A tryptophan lies among the leucines and isoleucines of a β-sheet in the RHS repeat protein from Escherichia coli, our target. Across that sheet rests a 64-residue minibinder, itself built of strands and loops. All structures and binding effects here are predictions from computer-built interfaces, not measurements.

Target sequence, possibly a single domain: RHSPAGRVEKFEYNAAHGQLSRYTAADGAEWQYCYDERGLLSNITDPAGQTWTQQCDERGLPVSLVSPQGEETRLAYTPQGLLSGIFRQDERRLGIEYDHHNRPETLTDVMVGEHHTEYSGHDLP

Starting binder: MLVEVDGRPFLAYPQEDLLIALRFLPPGEELPEPRPKDIEGYEYLGRVYDEEMRIVFIIYRRKR

Folding the sequences together gives this model.
Amino acid sequence: RHSPAGRVEKFEYNAAHGQLSRYTAADGAEWQYCYDERGLLSNITDPAGQTWTQQCDERGLPVSLVSPQGEETRLAYTPQGLLSGIFRQDERRLGIEYDHHNRPETLTDVMVGEHHTEYSGHDLP
Amino acid sequence: MLVEVDGRPFLAYPQEDLLIALRFLPPGEELPEPRPKDIEGYEYLGRVYDEEMRIVFIIYRRKR
């Protein structure tokens, strides 16, 4: 259990495609990453052994994230492949609209039970 | 790919003018700061936290 190993981050990669397969934080916490047959990230396992799953569309864009308990967050994209919405239980948590140059023009968010901010136009700090 | 946000690795999904940073929060891990610092080349735009999913999205916009 306890190891004299160093206290540095560690990155390990799979031999098949050189993709990150394990990350070890300086405190020893390990994350694991698995990929589907297309080489797209499909499983993320945290240091406690809990696993989130990810499904991607034909372009390789993530469209569904599922928690270890089976709860789902969905992501939507424009035809150009740009993030346009994040949804939980059919409720939009974030919306992004783009101009004709694919720059974000409107960002709309809805905070659960606290605050929400809606913007029309560019949202700069 | 991974990007560091407030000392923690996030999965990064770059898009033309945006960077979408995503982190799955293990049990007991603190939520990132509400106003994370900008990252190189990108300014903070917004955040989505899903408590039931324990997922944080941080949206960055490319600096001009």
């Amino acid at each position: 259990r306890h190891s004299p190993a160093g206290r540095v981050e560690k990155f390990e990669y799979n031999a098949a495609h050189g993709q990150l397969s394990r990350y070890t934080a300086a405190d020893g916490a390990e994350w694991q990453y698995c990929y589907d047959e297309r080489g797209l990230l499909s499983n993320i396992t945290d240091p406690a052994g809990q696993t989130w799953t990810q499904q991607c569309d034909e372009r390789g864009l993530p469209v569904s994230l599922v928690s270890p308990q089976g709860e789902e967050t969905r992501l939507a994209y424009t035809p150009q492949g740009l993030l346009s919405g994040i949804f939980r239980q059919d409720e939009r948590r974030l919306g992004i609209e783009y101009d004709h140059h694919n720059r974000p023009e409107t960002l709309t968010d809805v905070m659960v039970g606290e605050h929400h901010t809606e913007y029309s136009g560019h949202d700069l700090p | 790919m991974l990007v560091e946000v407030d000392g923690r690795p996030f999965l990064a999904y770059p898009q033309e003018d945006l960077l979408i940073a995503l982190r799955f929060l293990p049990p007991g891990e603190e939520l990132p700061e509400p106003r994370p610092k900008d990252i190189e080349g990108y300014e903070y735009l917004g955040r989505v936290y899903d408590e039931e999913m324990r997922i944080v999205f941080i949206i960055y916009r490319r600096k001009r």

Replacements are always in the binder, and each mutant is compared with the working design, the best so far.

Binder Ile20 rests on target Leu83, while Arg54 grazes the target's Trp52. What does Ile20Phe+Arg54Val do to predicted binding?

Result: It becomes much weaker, with no reliable pose. The phenyl ring may be too bulky beside Leu83, but either replacement could be responsible.

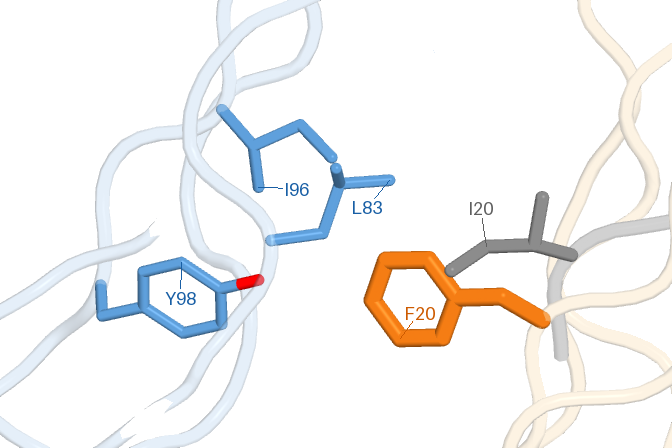
Ile20Phe near target Leu83, Ile96 and Tyr98, with the old side chain gray, the new one orange and target residues blue. Dashes in these pictures mark polar contacts in a single prediction; the text follows the consensus of the predictions, so the two can differ.

Binder Gln15 hydrogen-bonds to the target backbone at Gly81 and Leu83, and Asp50 forms a salt bridge with target Arg88. Would one expect Gln15Glu+Asp50Leu to bind less well?

Result: Yes, far weaker binding is expected, and the pose is uncertain. Glutamate lacks glutamine's hydrogen-bond donor and leucine cannot pair with a charge, so both may contribute.

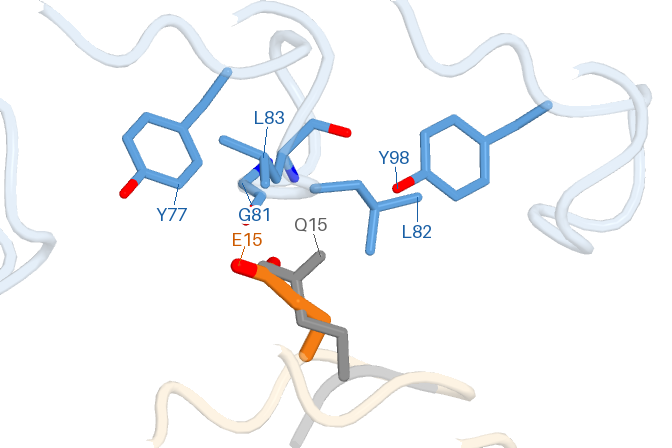
Gln15Glu beside target Gly81, Leu82 and Leu83.

Binder Leu25 brushes target Trp52, Met53 lies along target Leu65 to Ser67 and Glu71 to Thr73, and Ile59 meets target Leu94. True or false: Leu25Phe+Met53Val+Ile59Gly barely changes predicted binding.

Result: False; it deteriorates sharply, leaving no trustworthy pose. Valine and glycine may sacrifice packing, and glycine may also loosen its strand.

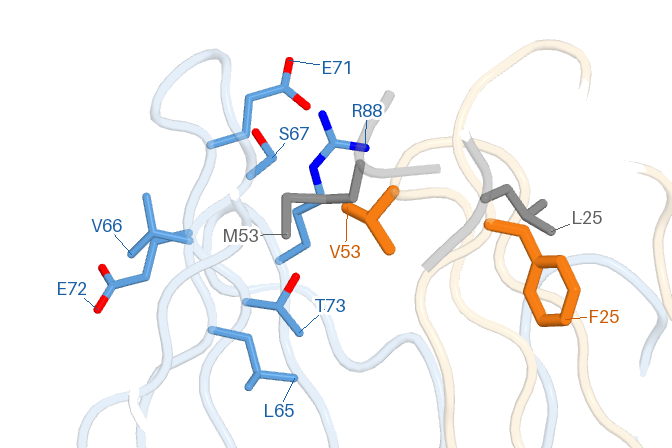
Met53Val and Leu25Phe, with target Ser67, Glu71, Thr73 and Arg88.

Binder Arg23 skims target Trp31, Leu45 contacts target Leu107, and Phe57 covers target Leu65, Thr73, Leu75 and Ile86. Evaluate Arg23Ile+Leu45Arg+Phe57Leu: predicted to be better, worse or equivalent?

Result: Much worse, without a dependable pose. A charge beside Leu107 and a smaller side chain over a broad nonpolar patch are both plausible causes.

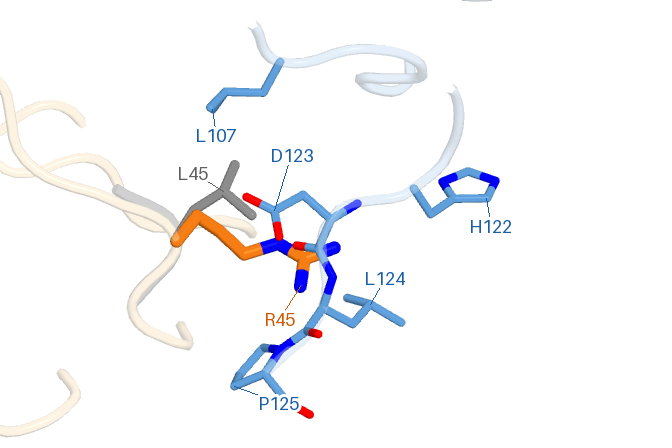
Leu45Arg overlaid on the working design's pose, near target Leu107 and Leu124.

Next to binder Gln15 and its bonds to the target backbone, Glu16 hydrogen-bonds to target Asn102. How does Gln15Val+Glu16Ile affect modelled binding?

Result: It weakens greatly, and no convincing pose emerges. Neither new side chain can hydrogen-bond, which probably leaves this loop unanchored.

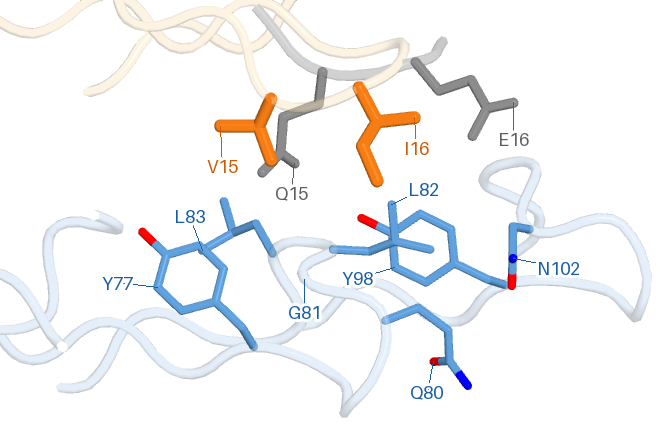
Gln15Val and Glu16Ile near target Gly81, Leu83 and Asn102.

Binder Gln15 also nestles against target Leu82 and Leu83, while Phe57 occupies the patch around target Leu75. Should we anticipate poorer predicted binding from Gln15Asp+Phe57Gln?

Result: Yes, far poorer binding is predicted, with the pose unresolved. Aspartate is short and cannot donate to backbone carbonyls, and glutamine presumably suits the greasy patch badly.

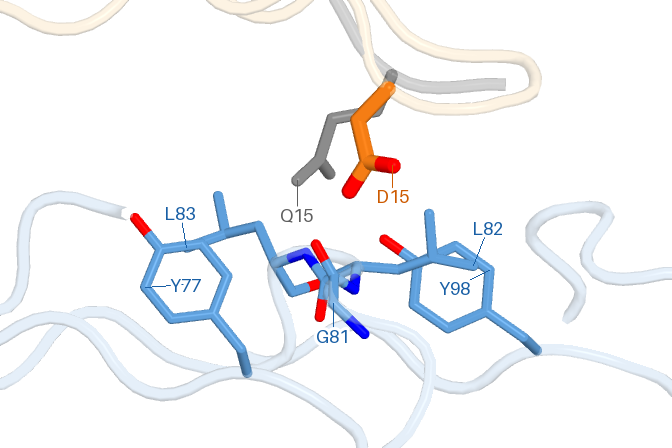
Gln15Asp superimposed on the working design's pose, beside target Gly81, Leu82 and Leu83.

Binder Leu2 touches target Phe11, Leu20 and Tyr23, Val48 meets target Leu94, and Arg54 lies at the edge of target Trp52. True or false: Leu2Ile+Val48Phe+Arg54Lys leaves computed binding about the same.

Result: False; it falls steeply. Phe48 adds target Ile86 and Arg93, and Lys54 still grazes Trp52, but Ile2 keeps only Leu20. Binder Glu16 also loses its hydrogen bond. The losses may outweigh what the ring adds.

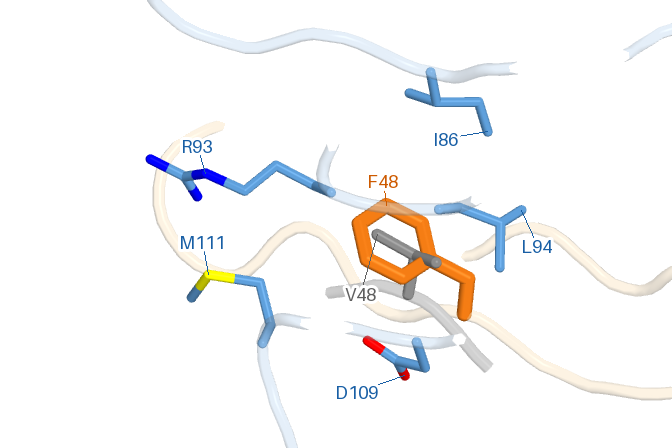
Val48Phe among target Ile86, Arg93 and Leu94.

Binder Asp17 leans on target Arg103 and Pro104, and Phe24 sits against target Trp31, Ile44 and Trp52. Is Asp17Glu+Phe24Ile predicted to be a better, worse or equivalent binder?

Result: Better, and it becomes the working design. Ile24 keeps the same partners, Glu17 makes only glancing contacts, and binder Ile59 gains target Leu83. Isoleucine favors strands and may fit the tryptophans more neatly, though the contacts do not clearly explain the gain.

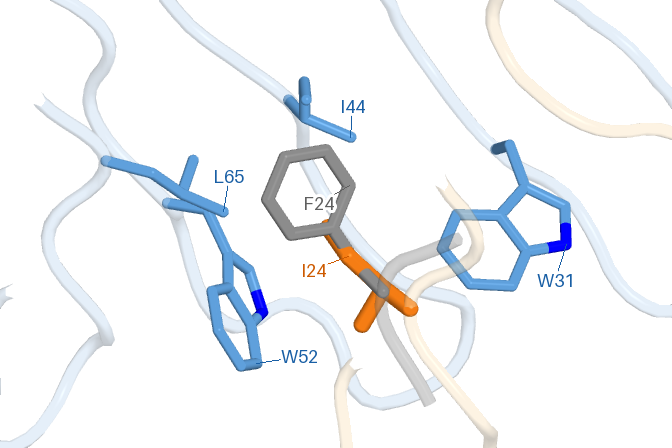
Phe24Ile with target Trp31, Ile44 and Trp52.

Binder Pro26 rests on target Trp31, Tyr44 has no lasting partner, and Leu45 touches target Pro104 and Leu107. What consequence does Pro26Ala+Tyr44Phe+Leu45Tyr have for predicted binding?

Result: It becomes stronger, and all three are carried forward. Tyr45 adds target Ile96 and Tyr119, Ala26 adds target Pro47, and Phe44 stays clear of the interface. The broad tyrosine ring plausibly covers more nonpolar surface, but its share is not isolated.

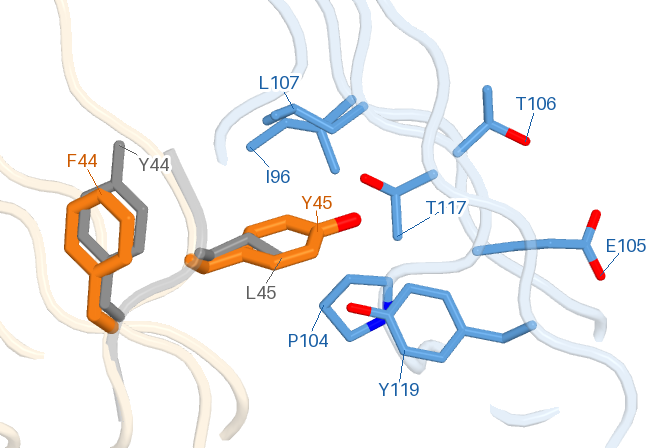
Leu45Tyr and Tyr44Phe, with target Ile96, Pro104, Leu107 and Tyr119.

Binder Leu22 and Ile55 both press on target Leu65, with Ile55 also reaching target Trp52. Would one expect Leu22Asp+Ile55Val to bind less well?

Result: Yes, much weaker binding is expected. Asp22 only skims target Gln54, and Val55 loses Trp52. Thinning this hydrophobic cluster while placing a charge beside it is probably costly.

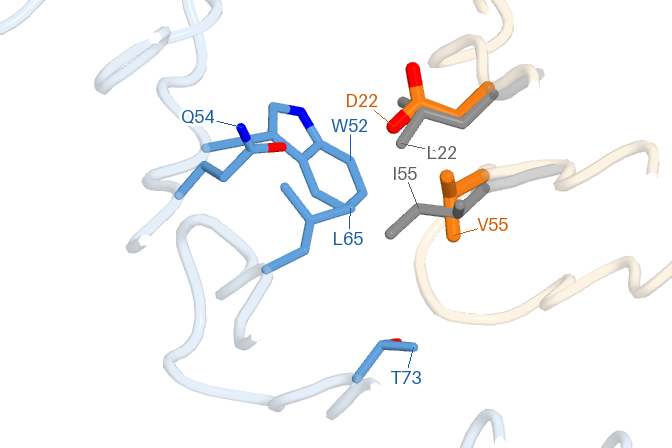
Ile55Val and Leu22Asp near target Trp52, Gln54 and Leu65.

Binder Glu4 has no regular partner, while Met53 spreads over target Ser67, Glu71 and their neighbors, its backbone bonded to target Trp52. True or false: Glu4Lys+Met53Asn has little effect on modelled binding.

Result: False; it improves, and both join the working design. Lys4 forms a salt bridge with target Glu9. Asn53 keeps the backbone bond and hydrogen-bonds to Ser67 and Glu71, while binder Arg47 engages target Asp109 and Met111. Matching polar groups seem to repay the lost packing.

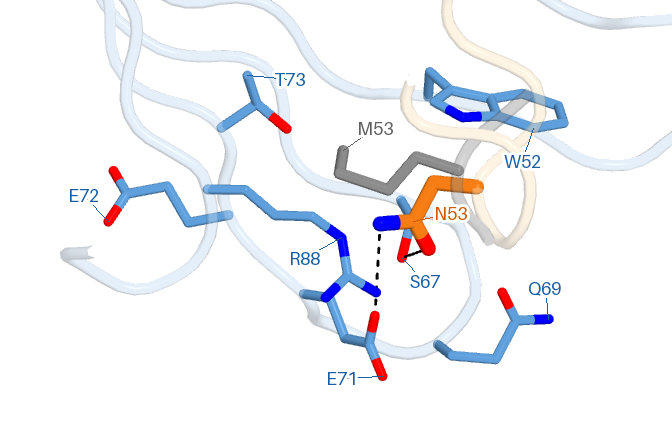
Met53Asn with target Trp52, Ser67 and Glu71.

Binder Leu22 contacts target Leu65, Ile24 touches target Ile44 and Trp52, and Tyr45 spans target Ile96, Pro104 and Leu107. Evaluate Leu22Thr+Ile24Phe+Tyr45Leu: a better, worse or equivalent predicted binder?

Result: Worse, and the pose moves. Thr22 loses steady contact, and Leu45 holds only target Leu107 and Leu124. Phe24 reaches Leu65 but lacks the backbone bond Ile24 makes to target Trp31. Reduced packing at 22 and 45 may contribute.

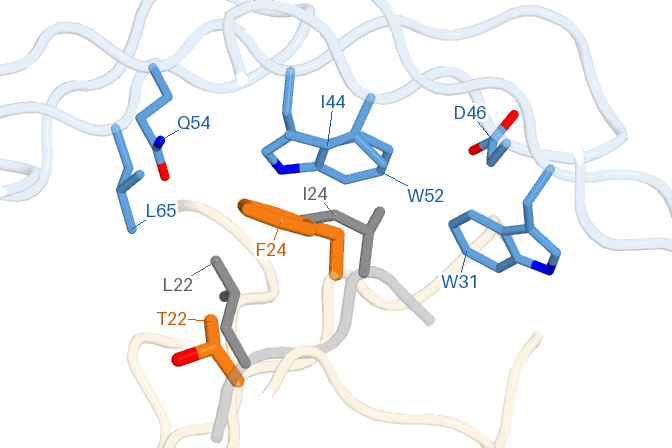
Ile24Phe and Leu22Thr near target Trp31, Ile44, Trp52 and Leu65.

Binder Gly46 lies lightly against target Leu94, Leu107 and Asp109. Arg54 now pairs with target Asp46, hydrogen-bonds to target Gln50 and leans on target Trp52. What does Gly46Gln+Arg54Tyr do to computed binding?

Result: It becomes weaker. Gln46 touches Leu107 and bonds to Asp109, but binder Arg47 loses Asp109 and Met111. Tyr54 retains only Trp52. Giving up both arginines' salt bridges is the likely cost.

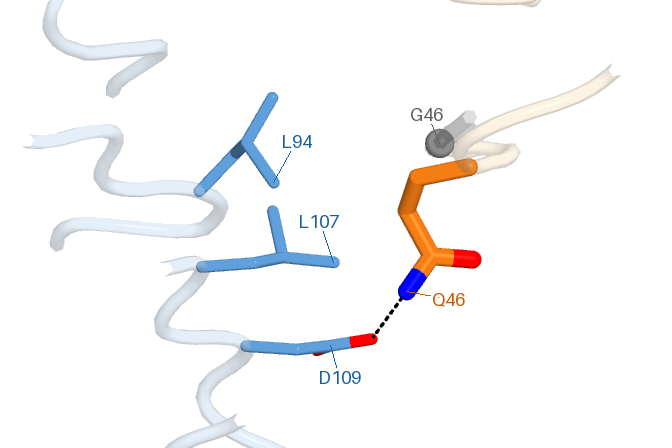
Gly46Gln beside target Leu94, Leu107 and Asp109.

Binder Tyr45 covers the target's Ile96 to Leu107 patch, and Arg54 bridges to target Asp46. Should Tyr45Ala+Arg54Met be expected to bind more poorly?

Result: Yes, the predicted loss is large. Ala45 scarcely reaches Leu107, and Met54 merely brushes target Trp52. A methyl group cannot replace the ring, nor methionine the charge, so both probably matter.

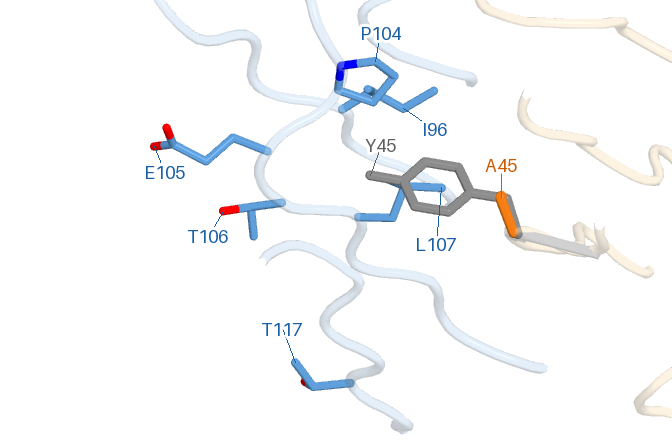
Tyr45Ala with target Ile96, Pro104 and Leu107.

Binder Gln15 holds the target backbone at Gly81 and Leu83, Ile24 bonds through its backbone to target Trp31, and Ala26 touches target Trp31 and Pro47. True or false: Gln15Asp+Ile24Pro+Ala26Pro hardly alters predicted binding.

Result: False; it drops sharply and the binder shifts. Asp15 loses its hydrogen bonds. Pro24 still meets target Ile44 and Trp52 but loses the Trp31 bond, perhaps because proline lacks a backbone NH and distorts strands. Pro26 trades Pro47 for target Asp46.

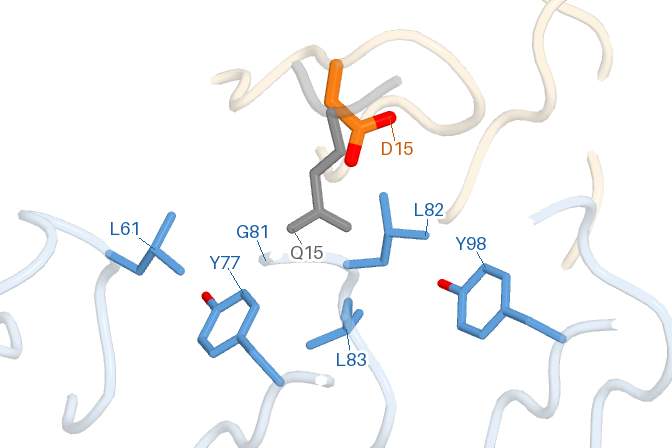
Gln15Asp near target Gly81, Leu82 and Leu83.

The side chain of binder Ile24 rests on target Ile44 and Trp52, while Arg47 grips target Asp109 and Met111. Is Ile24Ala+Arg47Lys modelled as better, worse or equivalent?

Result: Worse. Ala24 keeps its backbone bond and Trp52 but loses Ile44, and Lys47 only grazes target Leu94. Positive charge alone does not appear to preserve arginine's contacts.

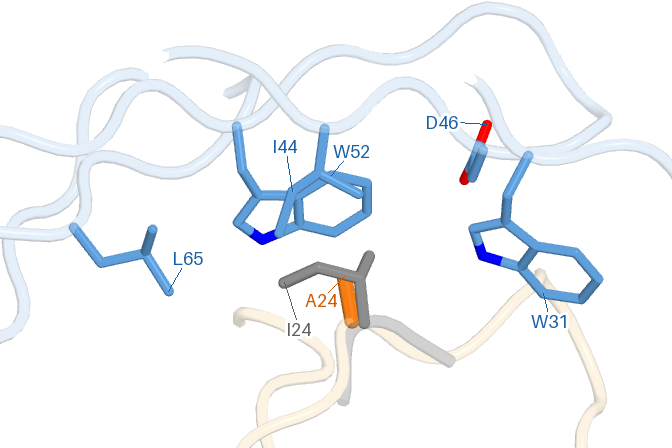
Ile24Ala with target Trp31, Ile44 and Trp52.

Binder Glu29 skims target Trp31, Glu52 pairs with target Arg88 close to target Glu71, and Ile55 contacts target Trp52 and Leu65. How does Glu29Met+Glu52Arg+Ile55Ala change predicted binding?

Result: It becomes far weaker, with no credible pose. Reversing the charge might ease repulsion from Glu71, but it sets arginine against Arg88, and alanine probably leaves a hydrophobic gap.

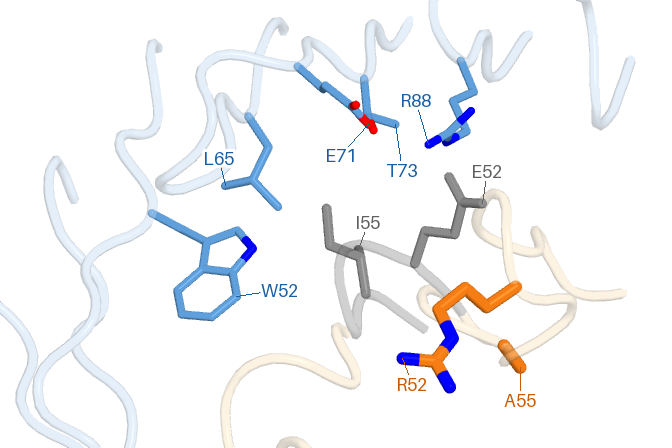
Glu52Arg and Ile55Ala placed on the working design's pose, near target Trp52, Leu65, Glu71 and Arg88.

Binder Tyr45 lies across target Ile96, Pro104 and Leu107, and its neighbor Gly46 just touches target Asp109. Would Tyr45Arg+Gly46Pro be predicted to bind less well?

Result: Yes, weaker binding is predicted. Arg45 leaves the patch and brushes target His122 and Leu124. Pro46 settles on target Leu94 and Leu107, but binder Arg47 again loses its partners, suggesting that glycine helps position it.

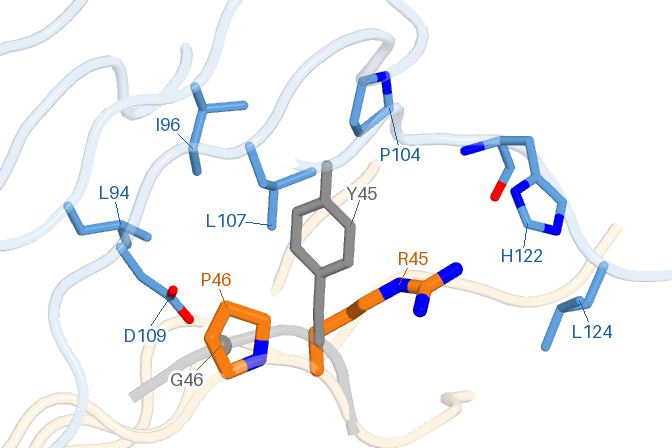
Tyr45Arg and Gly46Pro with target Leu94, Ile96, Pro104, Leu107 and Asp109.

Binder Leu25 grazes target Trp31 and Asp46, Glu52 bridges to target Arg88, and Ile59 rests on target Leu83. True or false: Leu25Val+Glu52Asp+Ile59Gly changes computed binding very little.

Result: False; it deteriorates greatly. Asp52 keeps the salt bridge, but Val25 and Gly59 have no steady contacts. Binder Ile24 loses its backbone bond and Arg47 its salt bridge. Glycine in the strand is a reasonable suspect, though never tested alone.

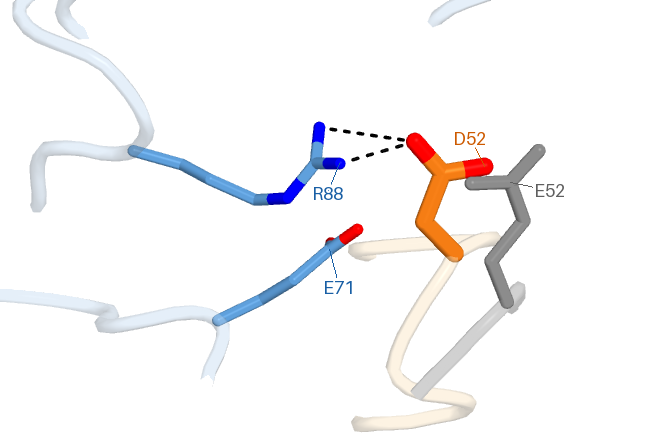
Glu52Asp beside target Glu71 and Arg88.

The best design overall carries Glu4Lys+Asp17Glu+Phe24Ile+Pro26Ala+Tyr44Phe+Leu45Tyr+Met53Asn. It is predicted to bind far better than the starting binder, with a confidently modelled interface.

Final binder: MLVKVDGRPFLAYPQEELLIALRILAPGEELPEPRPKDIEGYEFYGRVYDEENRIVFIIYRRKR

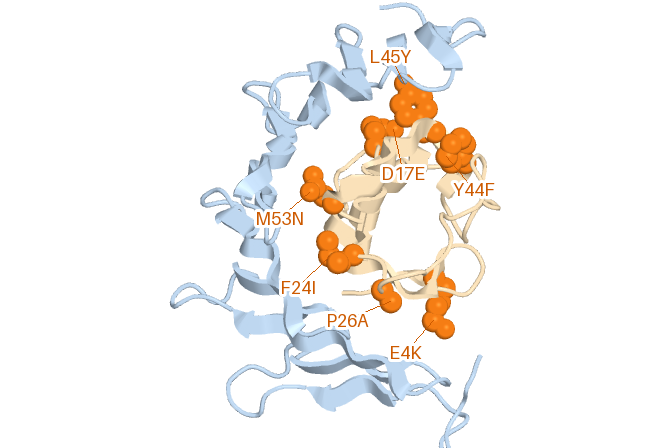
The whole final complex, with the target pale blue, the binder pale orange and side chains that differ from the start as orange spheres.

What does this target want? Since replacements always come in groups, each preference is an inference. The predictions favor a hydrophobic center, with binder Leu22, Ile24 and Ile55 over target Ile44, Trp52 and Leu65, and Ile20 and Ile59 on target Leu83. They favor aromatic rings on the broader patches: binder Phe57 over target Leu75 and Ile86, and Tyr45 over target Ile96, Pro104 and Leu107.

Around these, they favor matched polar partners. Binder Gln15 and Asn53 offer amides to the target's Gly81 and Leu83 backbone and to its Ser67 and Glu71, respectively. Binder Lys4, Arg47 and Arg54 meet target Glu9, Asp109 and Asp46, while binder Asp50 and Glu52 face target Arg88.

The predictions disfavor shrinking the hydrophobic side chains or making them polar, removing the amide at binder position 15, replacing Gly46, putting proline at 24 or glycine at 59, and giving up the salt bridges.